# Side-chain changes in a nanobody against a bacterial lumazine-binding protein

The starting design is a nanobody (VHH) that meets its target, a bacterial lumazine-binding protein, mostly through CDR2. Residues are numbered sequentially along each chain, not by an antibody scheme. All structures and binding outcomes here are predicted, and none has been measured.

Target sequence: MTDSEKEAVRKVIQNYIDGTYQGDAKLLRDCFHKNAVMNGYLEEQLLMGGPEPFFENIENNPSMAEGGAPYKGEIASIDVVGNVASVTLKETGFGGSMAFTDYFHLIKEAGQWKIISKTFTTE

Starting nanobody: QVQLQESGGGLVQAGGSLRLSCAVSGIPVSSASNYWYRQAPGKQRELVAIIFRVGFIIYADSAKGRFTISRDNTKNTVYLQMDNLKPEDTAVYYCNARREGVEYWGQGTQVTVSS

The predicted pose of the binder on its target:
């Protein structure tokens, strides 16, 4: 039961990783709850709000996969308690050389895990 | 020596368009995050748009859908295309570059939108 929930959460985060690399904004949108927030530091700039600017940038630019970027995502931890979860993701090679740490919170609603919060920083 | 020089401001009627340029010297434009700010008389300077080193773009709510930031690495220049201009867009527009913890500012260019 808990192992199957961890794998379901892992799949959502893997879809996030894949969508980010392939430039698949539809896949990314499906990862996030409609009310999700996305806050953090991109380079030196604090960004507060929702994830739509991220989706738009993914959609409106050539994908990292098309450019051959050395992007990798590593799930450092997954913790599931009932219908809520947290995940730490380490991204490297973003846009060539950028690294991020992402803290996700997820909720299970109507049988589906969705990201409700991403808090992130450029390293 | 890093220098930023804005140009392309002027007087335009409401509904019109202008393209601002920020010529960058001393660093490759692609090595920095590039910002446009504006300041209207009696108001605090506000962010208009950002283009990050990685190419991601963020707009302030007041600019979204009407303004487009871009850069040309060959000309080492950052642009702000401003469409459907309103009197509320009247301000001095400044370009800014941030690189390795250091900020560089241009001198500003006046944009005046008449009704």
């Amino acid at each position: 039961m808990t192992d199957s929930e961890k794998e379901a959460v892992r799949k959502v985060i893997q879809n996030y990783i894949d969508g980010t690399y392939q430039g698949d904004a539809k896949l990314l949108r499906d990862c996030f709850h409609k009310n999700a927030v996305m806050n953090g530091y991109l380079e030196e700039q604090l960004l507060m709000g929702g994830p739509e600017p991220f989706f738009e940038n993914i959609e409106n630019n050539p994908s990292m996969a098309e450019g051959g970027a050395p992007y990798k995502g590593e799930i450092a931890s997954i913790d599931v308690v009932g219908n809520v979860a947290s995940v730490t993701l380490k991204e490297t090679g973003f846009g060539g050389s950028m690294a991020f740490t992402d803290y996700f919170h997820l909720i299970k609603e109507a049988g589906q895990w969705k990201i409700i919060s991403k808090t992130f920083t450029t390293e | 020596q890093v220098q930023l020089q804005e140009s392309g401001g002027g007087l335009v009627q409401a509904g019109g368009s202008l393209r601002l340029s920020c010529a960058v010297s001393g660093i490759p434009v692609s090595s920095a995050s590039n910002y446009w700010y504006r300041q209207a008389p009696g108001k605090q300077r506000e962010l208009v748009a950002i283009i990050f080193r990685v190419g991601f773009i963020i707009y302030a709510d007041s600019a979204k859908g009407r303004f487009t930031i871009s850069r040309d690495n060959t000309k080492n220049t950052v642009y702000l295309q401003m469409d459907n201009l309103k009197p509320e867009d009247t301000a001095v527009y400044y370009c800014n570059a941030r690189r390795e913890g250091v900020e560089y500012w241009g001198q500003g260019t006046q944009v005046t939108v008449s009704s």

In CDR2, I50 rests against target Q45, and F52 lies across target L42, E43, Q45 and L47. Binder R53 forms a salt bridge with target E43, and binder V54 touches target M98. Binder F56 sits among target L42, F54, N57 and F94, while binder I57 makes a backbone hydrogen bond to target N57. From CDR1 and CDR3, S33 and G101 hydrogen-bond to target E43 and E44, respectively.

Each variant is compared with the reference, the best design up to that point. Substitutions always refer to the binder.

## S33F/I58L/G101D

In the starting design, S33 hydrogen-bonds to target E43, I58 grazes target L47, P53 and N57, and the G101 backbone bonds to target E44. Predicted binding is weaker with these three substitutions, and the variant cannot be placed reliably on the target. Phenylalanine may crowd E43, and aspartate may repel E44, but their effects cannot be separated.

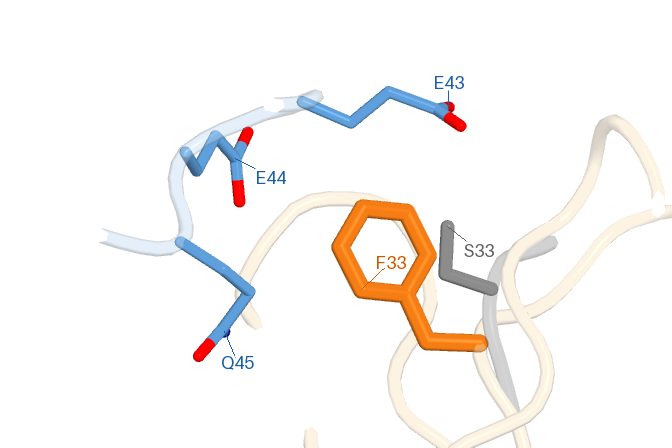
S33F near target E43, E44 and Q45, with the old side chain in gray, the new one in orange and target residues in blue. The close-ups each come from a single predicted structure, whose polar contacts are dashed; the description keeps to bonds found in a majority of the models.

## S33A/R98N

Here S33, the partner of target E43, becomes alanine, and CDR3 residue R98, which only brushes target E44 and Q45, becomes asparagine. The pair is computed to be favorable, and this variant becomes the reference.

Binder N98 now rests against E44, while A33 keeps only faint contact with E43. The hydrogen bonds from positions 33 and 101 are both gone, so neither appears essential. The shorter asparagine may fit beside E44 better than arginine, though either substitution could account for the gain.

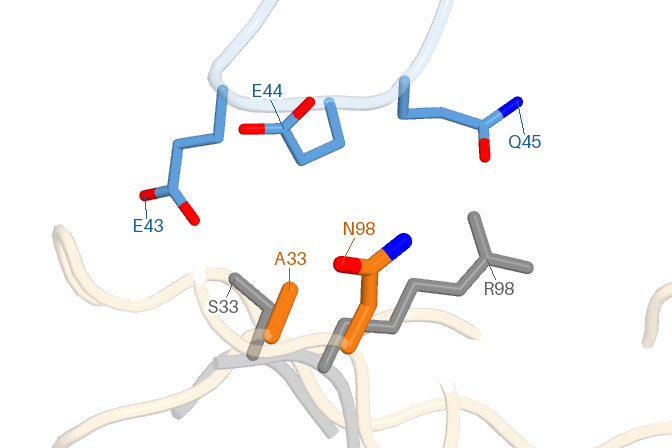
R98N and S33A beside target E43, E44 and Q45.

## R53V/G101H

Binder R53 holds target E43 through a salt bridge, a backbone hydrogen bond and close packing, whereas G101 now just skims target E44. Predicted affinity is far lower, with no dependable binding geometry. Valine cannot pair with a carboxylate, so loss of the salt bridge is a plausible cause, although the added bulk at 101 may contribute.

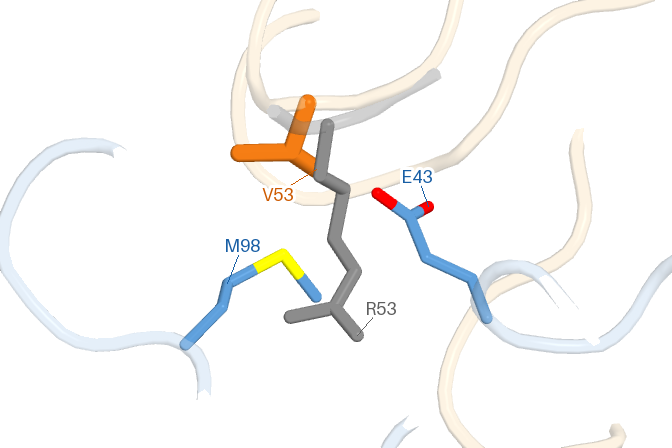
R53V laid onto the earlier design's pose, with target E43 and M98.

## F52Y/I57F

The F52 ring covers target L42, E43, Q45 and L47, and binder I57 bonds through its backbone to target N57. These substitutions are expected to hurt greatly, and the complex is left without a convincing arrangement. Both enlarge a CDR2 side chain, so crowding at either site is possible.

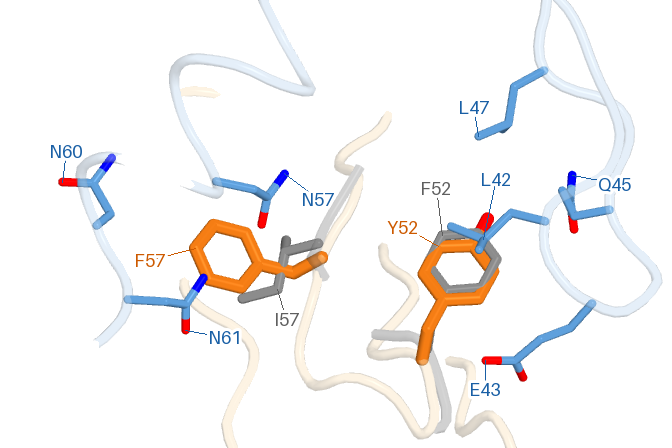
F52Y and I57F with target L42, E43, Q45, L47, N57, N60 and N61.

## N34M/I57L/I58H

Binder N34, in CDR1, has no lasting contact with the target. Binder I57 supplies the backbone bond to target N57, and binder I58 now leans on target L47. The variant is superior by the score and takes over as the reference, adding these substitutions to S33A/R98N.

L57 keeps the backbone bond, which needs no particular side chain, H58 still meets L47, and M34 stays out of the interface. These essentially unchanged contacts do not explain the gain.

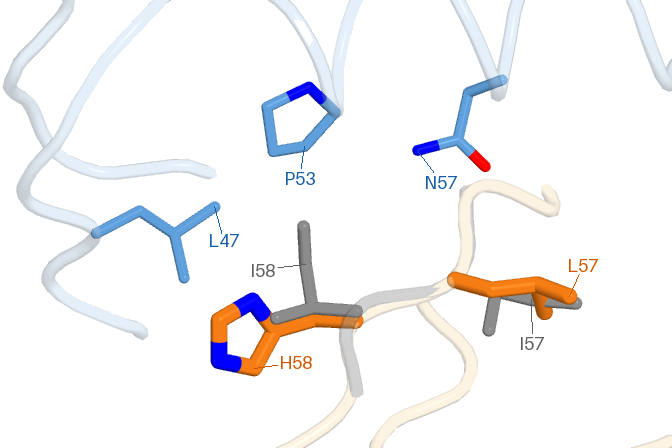
I58H and I57L near target L47, P53 and N57.

## F52Y/V54I/G55R

All three positions lie in CDR2. F52 spans target L42, E43, Q45 and L47, and G55 lightly touches target N61. Binder V54 contacts target F94 and M98, and its backbone bonds to target E43.

The combination is computed to be strongly unfavorable, and its position on the target is uncertain. F52Y recurs from an earlier unfavorable variant, which makes it a suspect, but replacing glycine with arginine could also strain the loop.

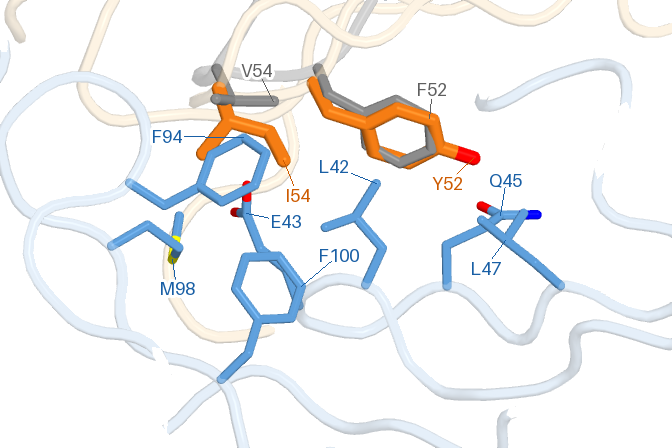
V54I and F52Y with target L42, E43, Q45, L47, F94, M98 and F100.

## F52L/F56A

Both CDR2 phenylalanines change: F52, which lies over target L42, E43, Q45 and L47, and F56, which nestles among target L42, F54, N57 and F94. Predicted binding is much weaker, and no trustworthy complex emerges. The two rings flank L42, so shrinking both probably leaves much of this hydrophobic surface uncovered.

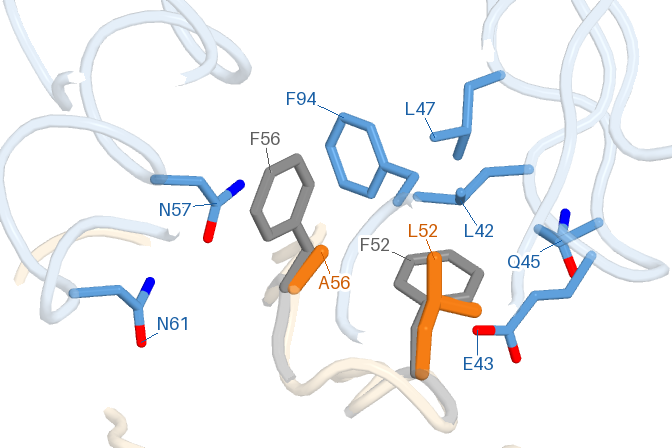
F52L and F56A laid onto the earlier design's pose, with target L42, E43, Q45, L47, N57, N61 and F94.

## Y35S/F52L

In the reference, CDR1 residue Y35 hydrogen-bonds to target Q45, which the F52 ring also touches. This variant is far inferior by the score and has no well-defined placement. Serine is probably too short to reach Q45, and leucine lacks a flat aromatic face, so Q45 may lose support from both.

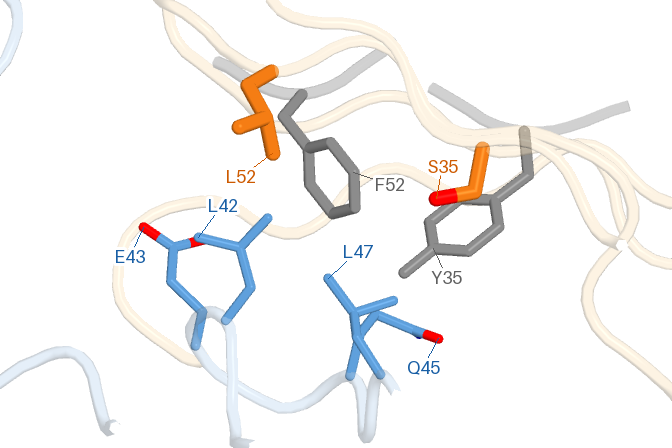
F52L and Y35S beside target L42, E43, Q45 and L47.

## I50A/F52H/G55S

Binder I50 and F52 both press against target Q45, with F52 extending to L42, E43 and L47, while G55 sits at the fringe of target N61. Predicted affinity falls sharply, and the binding mode is unresolved. Alanine removes nonpolar bulk and histidine offers a smaller, more polar ring, which together may loosen the fit. The part played by G55S is unknown.

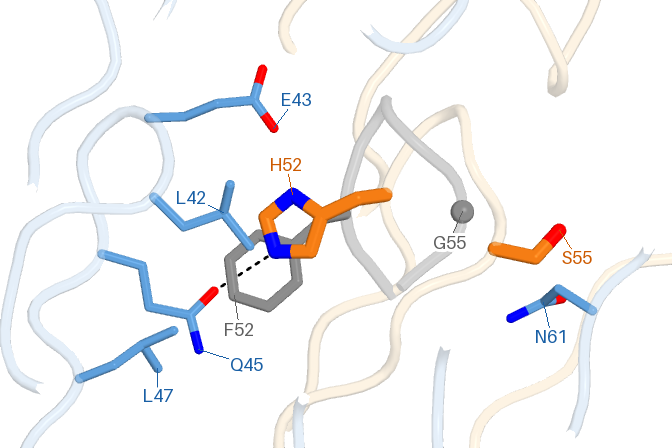
F52H and G55S with target L42, E43, Q45, L47 and N61.

## F52Q/H58F/G101E

Binder F52 and H58 share target L47 as a neighbor, and G101 makes glancing contact with target E44. The set is expected to hurt considerably, with no credible docking. Glutamine puts a polar amide against the target's leucines, and glutamate brings negative charge toward E44. Either could matter, so H58F cannot be judged separately.

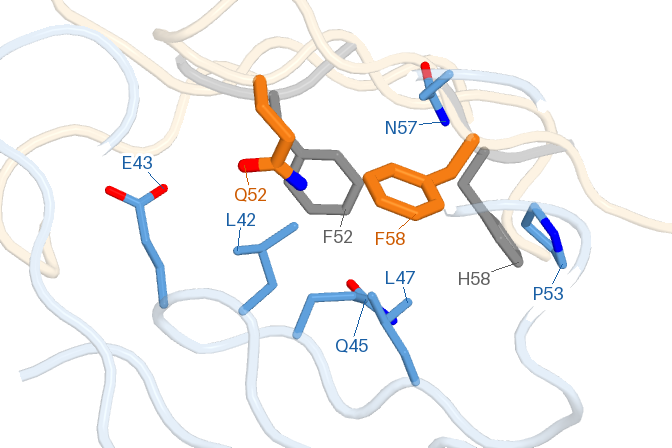
F52Q and H58F with target L42, E43, Q45, L47, P53 and N57.

## F52Y/G55S/L57E

Before these substitutions, F52 covers its patch around target L42 and L47, G55 grazes target N61, and binder L57 bonds through its backbone to target N57. Predicted binding is far weaker, and the nanobody's placement is unreliable. Glutamate could in principle keep a backbone bond, so suspicion falls again on F52Y, though neither accompanying change is cleared.

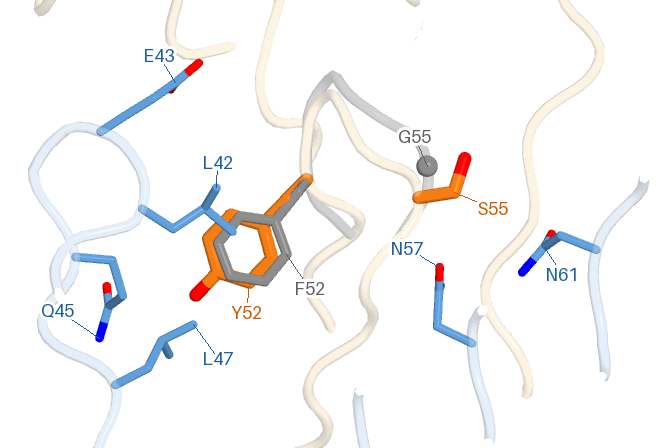
F52Y and G55S near target L42, E43, Q45, L47, N57 and N61.

## F52K

Lysine alone replaces the ring that contacts target L42, E43, Q45 and L47. The substitution is computed to be highly unfavorable and yields no settled complex. Although acidic E43 is close, a flexible, charged side chain is probably a poor cover for L42 and L47. A nearby opposite charge does not guarantee a useful salt bridge.

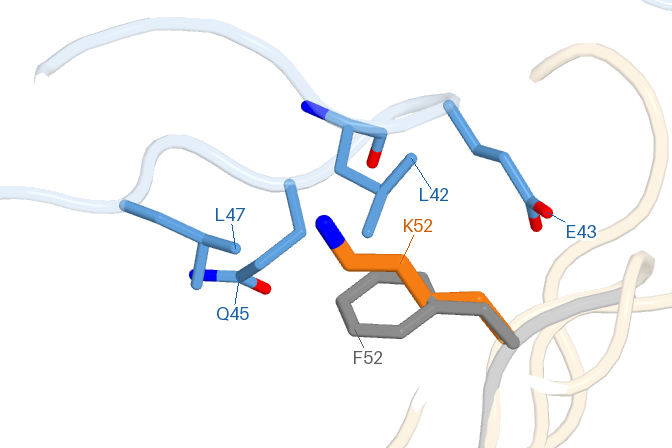
F52K laid onto the earlier design's pose, with target L42, E43, Q45 and L47.

## R53L/N98L/G101E

These positions face the target's acidic loop: R53 forms the salt bridge to target E43, N98 rests against target E44, and G101 brushes E44. The variant is markedly inferior by the score, and its geometry cannot be trusted. It removes a positive charge and a polar amide while adding a negative charge, all of which plausibly suits two glutamates poorly. As with R53V, the loss of arginine is not tested alone.

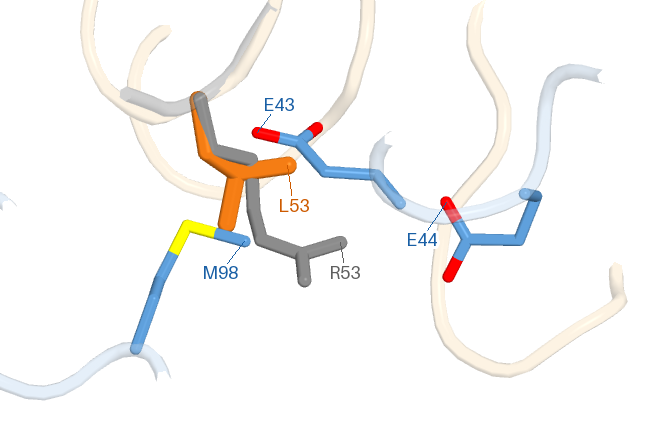
R53L laid onto the earlier design's pose, with target E43, E44 and M98.

## F52Y

This variant only adds a hydroxyl to the ring lying against target L42, E43, Q45 and L47. Predicted affinity is much lower, with no reliable binding arrangement. The site may lack room for the hydroxyl, or may bury it without a hydrogen-bond partner. F52Y could therefore account by itself for the losses in the earlier variants that contain it.

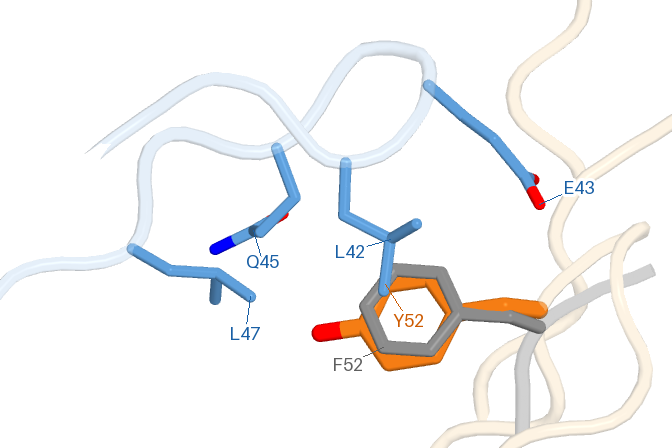
F52Y beside target L42, E43, Q45 and L47.

## V54I

Binder V54 touches target F94 and M98 and makes a backbone hydrogen bond to target E43. Isoleucine lengthens it by one carbon. Predicted binding is stronger, and the variant becomes the reference.

I54 still contacts F94 and M98, although the backbone bond is no longer seen. The extra carbon probably fills this nonpolar site more fully. The same substitution is part of F52Y/V54I/G55R, which shows how a combination can hide a favorable change.

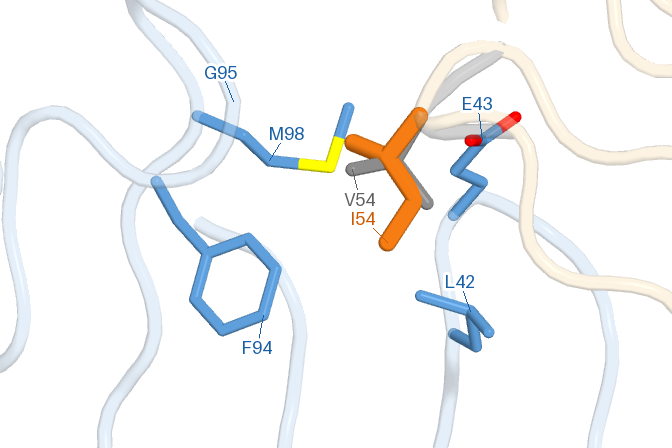
V54I with target L42, E43, F94, G95 and M98.

## F52V

Valine replaces the phenylalanine spanning target L42, E43, Q45 and L47. This is expected to hurt severely, and the prediction finds no dependable placement. Valine is nonpolar but short and branched, so it probably cannot cover the same surface. Hydrophobicity alone seems insufficient here.

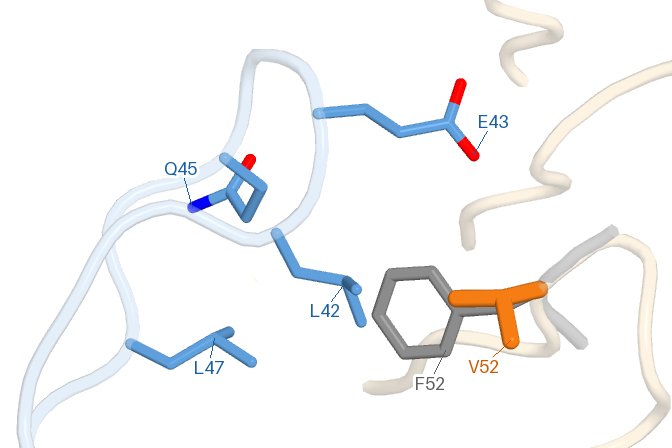
F52V beside target L42, E43, Q45 and L47.

## The final design

The best design overall carries S33A/N34M/V54I/I57L/I58H/R98N. Its predicted binding is far stronger than that of the starting design, and its interface is modelled with moderate confidence.

Final nanobody: QVQLQESGGGLVQAGGSLRLSCAVSGIPVSSAAMYWYRQAPGKQRELVAIIFRIGFLHYADSAKGRFTISRDNTKNTVYLQMDNLKPEDTAVYYCNANREGVEYWGQGTQVTVSS

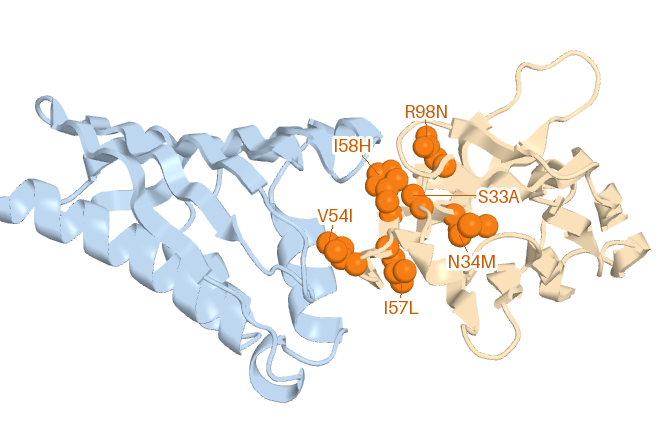
The whole final complex, with the target in pale blue, the binder in pale orange and side chains that differ from the start as orange spheres.

## What this target wants from a binder

The predictions favor an interface carried by CDR2, with phenylalanine at binder position 52 over target L42, E43, Q45 and L47. Tyrosine, lysine and valine there each greatly weaken predicted binding on their own, and leucine, histidine and glutamine appear only in unfavorable combinations. At binder position 54, isoleucine is preferred to valine against target F94 and M98.

The evidence elsewhere comes from contacts and combined substitutions, so it is less direct. It favors keeping aromatic F56 against target L42, F54, N57 and F94, and positively charged R53 paired with target E43. Binder Y35 offers target Q45 a hydrogen bond, and I50 gives it nonpolar support. Binder L57 maintains the backbone bond to target N57, H58 rests on target L47, and a small A33 and polar N98 suit the edge of the acidic loop.

The predictions argue against replacing F52 or stripping the charge from R53. More tentatively, they discourage acidic side chains at binder position 101, near target E44, and replacing the glycine at binder position 55.